# Review of a minibinder against HisIE

The starting design was a 77-residue minibinder that set a loop near its N terminus and its first and third helices against the bacterial histidine biosynthesis bifunctional protein HisIE. All structures and binding outcomes described here were computed, not measured.

Target sequence: MTLDFDKMDGLLPVVIQDDETQKVLMVGFMNQEAYEKTMLEGIVTFYSRSKQRLWTKGETSGNQLSVVSVAPDCDADSLLVRVVASGPVCHTGSESCFDVHG

Starting design: QNYYYYFSAPELRARVRNFLKLLAAEIRKKSEAVREEVEEEFRSLVAEFRNMPDDAEALNELLYRVVALLRYVRRRQ

Co-folded model of the target and the binder:
Amino acid sequence: MTLDFDKMDGLLPVVIQDDETQKVLMVGFMNQEAYEKTMLEGIVTFYSRSKQRLWTKGETSGNQLSVVSVAPDCDADSLLVRVVASGPVCHTGSESCFDVHG
Amino acid sequence: QNYYYYFSAPELRARVRNFLKLLAAEIRKKSEAVREEVEEEFRSLVAEFRNMPDDAEALNELLYRVVALLRYVRRRQ
Repeated sequence: MTLDFDKMDGLLPVVIQDDETQKVLMVGFMNQEAYEKTMLEGIVTFYSRSKQRLWTKGETSGNQLSVVSVAPDCDADSLLVRVVASGPVCHTGSESCFDVHG
Repeated sequence: QNYYYYFSAPELRARVRNFLKLLAAEIRKKSEAVREEVEEEFRSLVAEFRNMPDDAEALNELLYRVVALLRYVRRRQ
């Protein structure tokens, strides 16, 4: 199965899920280079559309996302990446960027 | 066009290495009692990793065991 980067102009949507709790932590994008770096290093690297460059989550803060497993969807045009998070994922300090409980 | 396993042996080796580094860092944060409790298991996992051939199934099994110990250690004082 080959990943379909072409559908979104070289980008692949990526869902980040906590491997232990199954909670969705965040969503981002990878281009081919970000995907390859993530697979080779075992740490999630995204492509930032706004900054037009690779972005390794938590490289400065130490709140990195360590890859446990990777699963493409059935059409190979998105990824589910299950991780161990080293700390809070969202810049607001919350565990997940989708925390609505406060 | 290439069909592939999602987890090649080199990619799994990188993941195990990263989790062992994370586990070592977590252990250093813990009380002496916790560090002593897990020391033998941690050393055994490191030794097993050092001797692991490029076998994706074996590396994946080792990965789960390292992650399990990491979760245990993170819950401890």

From the binder's first helix, Phe19 lay on target strand residues Ser66, Val67, Val68 and Val84. Binder Arg15 and Asn18 hydrogen-bonded to the target backbone at Val68 and Glu41, respectively, and binder Glu11 touched Met39 in a target helix. The binder's loop rested Phe7 on target Val70. From its third helix, Tyr64 met target Val68, Arg71 formed a salt bridge with target Asp19, and Arg74 bonded to the backbone of target Ala85. This design was the first running best, and all substitutions below were in the binder.

Variant 1. F19N with R71Y scored far below the starting design. No reliable pose emerged, so the new contacts were unknown. Losing the ring over the target's valines or the positive charge beside target Asp19 could each have been responsible.

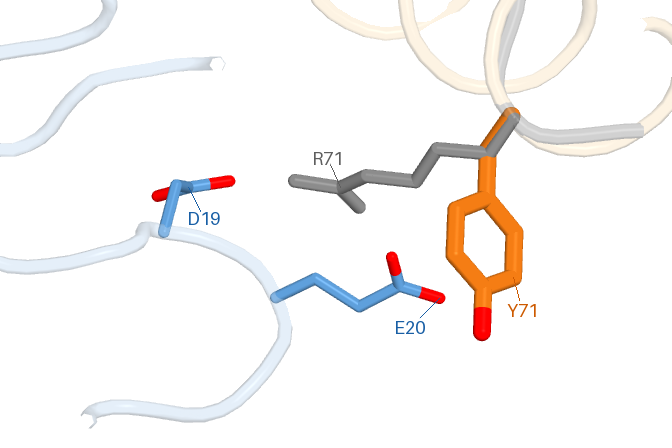
R71Y near target Asp19 and Glu20, overlaid on the earlier pose, with the old side chain gray, the new one orange and target residues blue. Throughout, dashed lines are the polar contacts of just the one model drawn; the text goes by what most predictions agree on, which may be fewer bonds.

Variant 2. The predicted effect of N18R with F19Y was strongly negative, and the binder could not be placed with confidence. Tyrosine may have pushed a hydroxyl into the valine patch, or arginine may have been too long to reproduce the backbone bond to target Glu41.

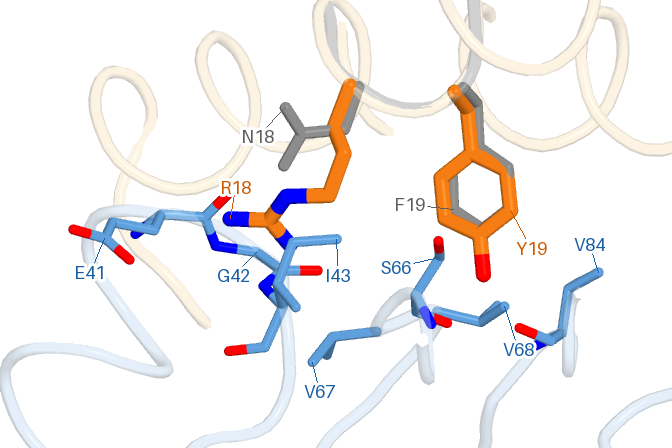
N18R and F19Y overlaid on the earlier pose, near target Glu41, Ile43, Val68 and Val84.

Variant 3. Y5N with A14L was predicted to be advantageous and became the running best. Binder Tyr5 had lacked a stable partner, whereas Asn5 hydrogen-bonded to the backbone of target Val68 and Val70 and touched Ser69. A small amide is well suited to exposed strand backbone. Binder Leu14 settled against target Leu40, which alanine had only grazed. The pose shifted, and binder Arg15 traded its backbone bond to target Val68 for one to Met39. Neither substitution could be credited alone.

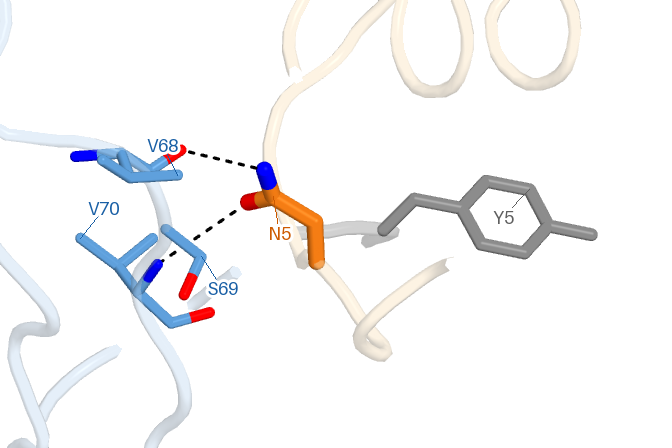
Y5N beside target Val68, Ser69 and Val70, with the old binder overlaid on the new pose.

Variant 4. F7M with E61R scored far above the running best, and both substitutions were carried forward. In the binder's loop, Phe7 had by now touched target Met39, Val67, Ser69 and Val70, while Met7 kept only Met39 and Ser69. Position 61, in the third helix, had no lasting target contact before or after. Flexible methionine may have fitted more easily, but the contacts did not explain the gain.

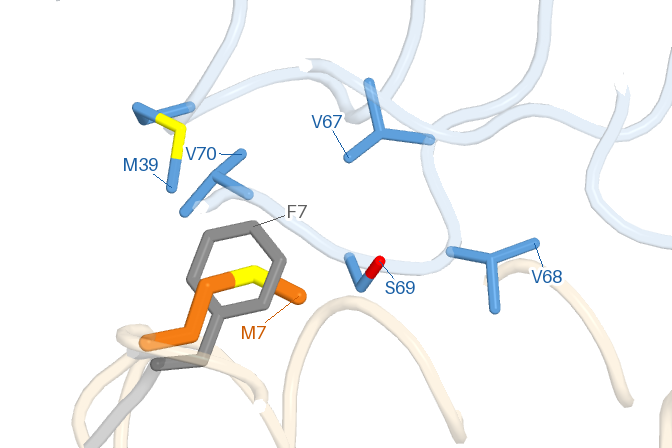
F7M among target Met39 and Val67 through Val70.

Variant 5. M7Y was predicted to be severely damaging. Binder Tyr7 added a hydrogen bond to the backbone of target Val70, but binder Asn5 lost its hold on that strand. The bulky ring probably displaced its neighbor, costing more than the new bond returned.

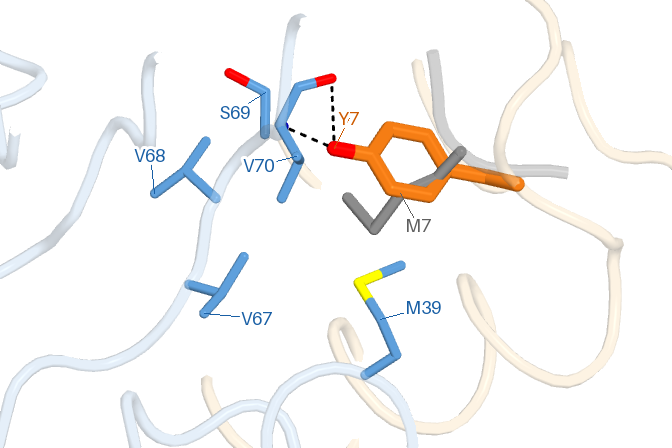
M7Y among target Met39 and Val67 through Val70.

Variant 6. L14W had a large negative predicted effect. Binder Leu14 had by this stage only brushed the target helix, and Trp14 bonded to the backbone of target Leu40. However, binder Glu11 left target Met39, and binder Arg15 lost its backbone bonds to target Met39 and Leu40, suggesting that the indole crowded this site.

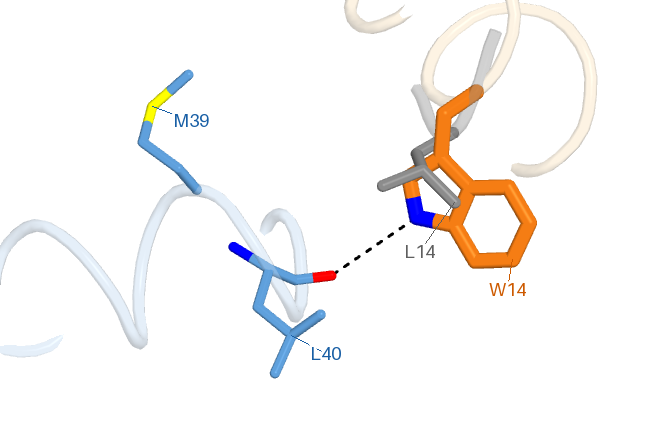
L14W beside target Met39 and Leu40.

Variant 7. N5Y with R71K scored far below the running best. Binder Tyr5 touched target Ala71 in place of asparagine's strand bonds, and binder Tyr6 lost its backbone pairing with target Val70. Binder Lys71 kept the salt bridge to target Asp19 but not the one arginine had also been making to Glu20. Either loss could have mattered.

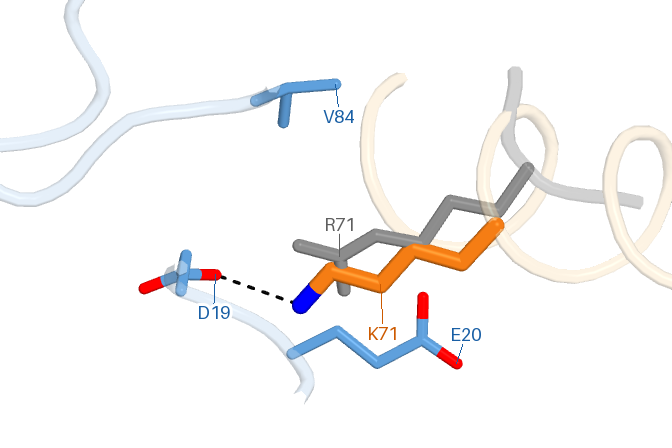
R71K with target Asp19, Glu20 and Val84.

Variant 8. Together, F19L and R28E were predicted to be highly damaging, leaving no dependable pose. Binder Arg28 had made no consistent target contact, so the likelier cause was that leucine covered the valine patch less well than phenylalanine. An effect of the charge reversal could not be excluded.

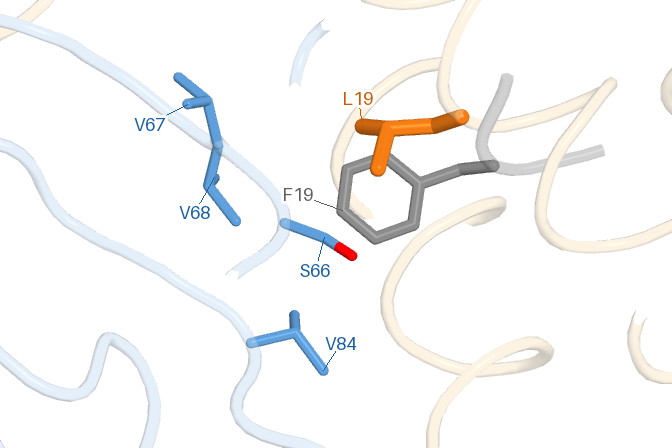
F19L with target Ser66, Val67, Val68 and Val84.

Variant 9. For Y4I the predicted effect was positive, and this variant became the running best. At this loop position, tyrosine and isoleucine alike only skimmed target Val70 and Ala71, so the contacts offered no explanation.

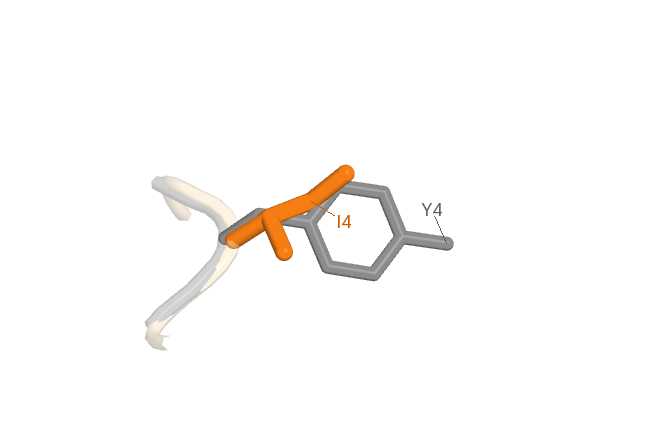
Y4I, with no target residue near enough to be drawn.

Variant 10. Y6K with L22Q scored far below the new running best. Binder Tyr6 had lain against target Met1, Val70, Ala71 and Pro72 while pairing backbones with Val70. Lys6 kept none of this, and binder Asn5 also lost its bond to target Val70. A new hydrogen bond from binder Gln22 to target Ser66 apparently could not offset the loosened loop.

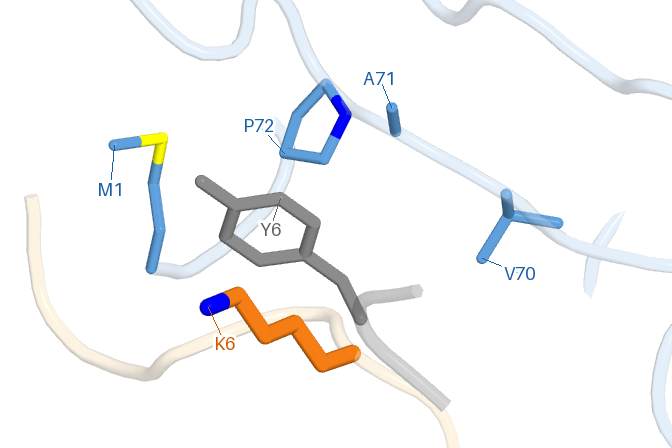
Y6K with target Met1, Val70, Ala71 and Pro72.

Variant 11. Combining N5M with F19N had a strongly negative predicted effect. Binder Met5, lacking an amide, came away from the target strand, and binder Asn19 bonded to target Ser66 instead of covering the valines. The pose moved, and binder Tyr6 lost its backbone pairing. New contacts, including binder Leu70 on target Val84, seemed poor replacements.

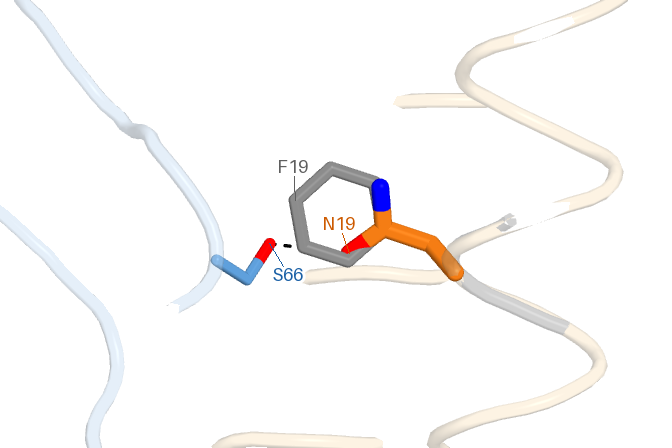
F19N beside target Ser66, with the old binder overlaid on the new pose.

Variant 12. Y6F with L14F was predicted to be very damaging. Binder Phe6 retained only packing against target Val70, and binder Phe14 found no stable partner. Nearby, binder Tyr3 left target Arg82, and binder Asn5 lost its bond to target Val68. The tyrosine hydroxyl may have helped seat the loop, though a large ring at position 14 had already fared badly alone.

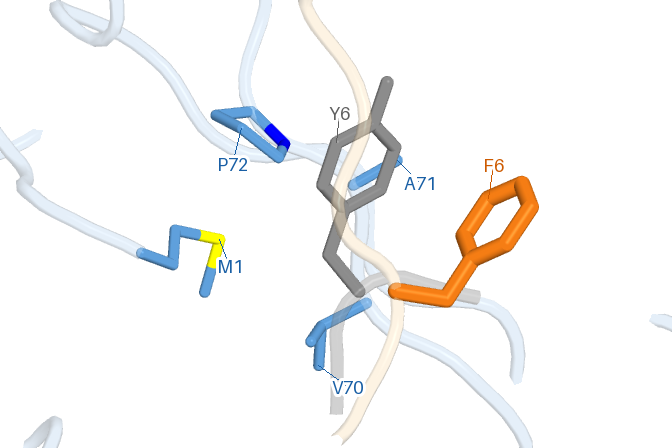
Y6F with target Met1, Val70, Ala71 and Pro72.

Variant 13. N5W with R15Q scored far below the running best and gave no trustworthy pose. Binder Arg15 had bonded to the backbone of target Met39 and Leu40 while lying against Gly42 and Val67. Glutamine was perhaps too short for that role, and tryptophan too bulky to replace binder Asn5 along the strand.

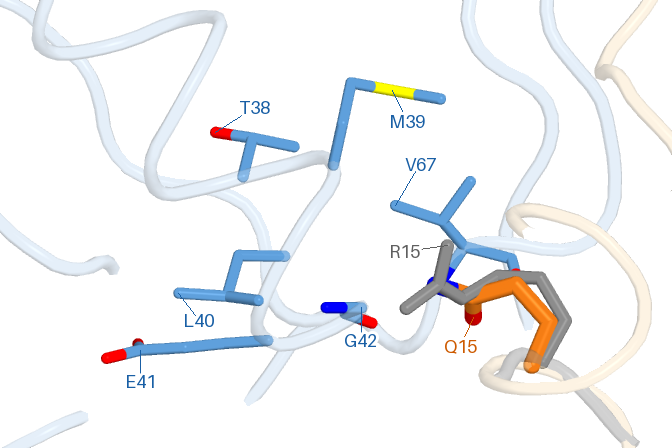
R15Q overlaid on the earlier pose, near target Thr38 through Gly42 and Val67.

Variant 14. The predicted effect of Y64W was negative. Binder Tyr64 had rested on target Val68, whereas Trp64 made no persistent contact. The larger ring presumably could not settle in the same place.

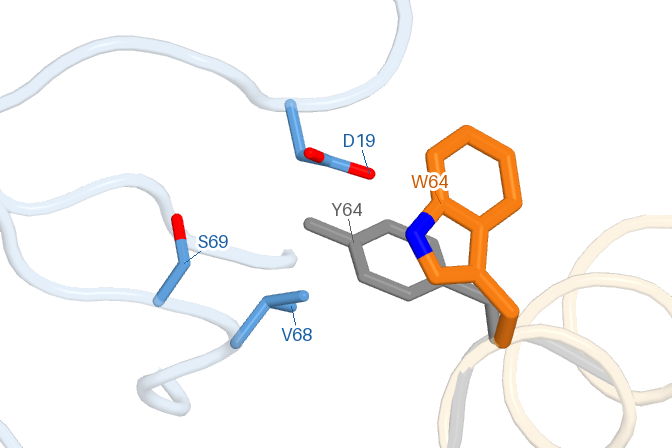
Y64W with target Asp19, Val68 and Ser69.

Variant 15. R15D with R71L was predicted to be severely damaging, and the binder's placement was uncertain. Aspartate cannot donate hydrogen bonds to backbone carbonyls as arginine does, and leucine cannot form salt bridges with target Asp19 and Glu20. Both changes plausibly contributed.

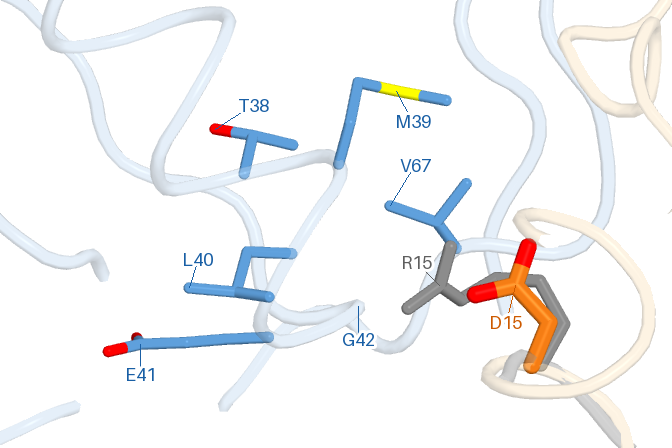
R15D overlaid on the earlier pose, near target Thr38 through Gly42 and Val67.

Variant 16. R15K with R71A scored far below the running best, again without a reliable pose. Lysine preserved the charge at binder position 15 but lacked arginine's broad hydrogen-bonding group. Because alanine also removed the charge facing the target's acidic loop, the effect of lysine alone remained unknown.

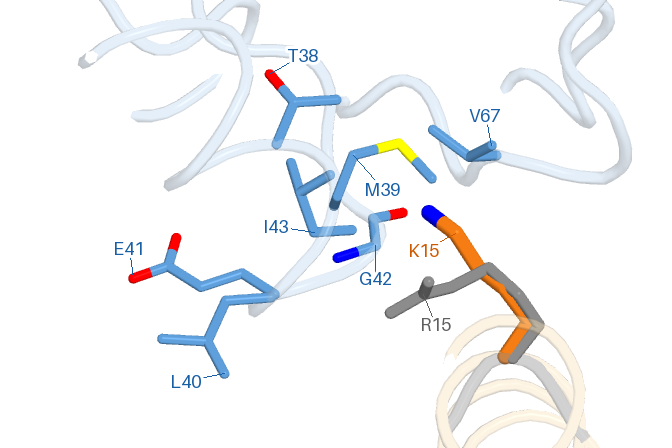
R15K overlaid on the earlier pose, near target Thr38 through Ile43 and Val67.

The best design overall was variant 9, which carried Y4I, Y5N, F7M, A14L and E61R. It scored far above the starting design, and its interface was predicted with confidence.

Final design: QNYINYMSAPELRLRVRNFLKLLAAEIRKKSEAVREEVEEEFRSLVAEFRNMPDDAEALNRLLYRVVALLRYVRRRQ

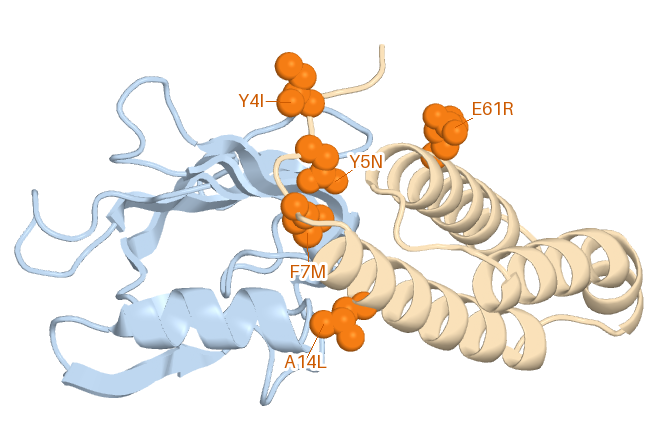
The whole final complex, with the target pale blue, the binder pale orange and side chains that differ from the start as orange spheres.

The predictions favored a binder loop fastened along the target strand from Val68 to Pro72, with a small amide at binder position 5 for backbone bonds, tyrosine at 6 for packing, and flexible methionine at 7. Isoleucine was preferred to tyrosine at 4 for unclear reasons. On the binder's helices, they favored Arg15 against the backbone of target Met39 and Leu40, the nonpolar Phe19 ring over the valines, Tyr64 on target Val68, and Arg71 facing target Asp19 and Glu20. The evidence for binder positions 5, 6, 15, 19 and 71 came only from paired substitutions. Single substitutions argued against tyrosine at 7 and tryptophan at 14 or 64. More broadly, the predictions disfavored polar groups over the valine patch, and new hydrogen bonds gained at the expense of the existing backbone bonds.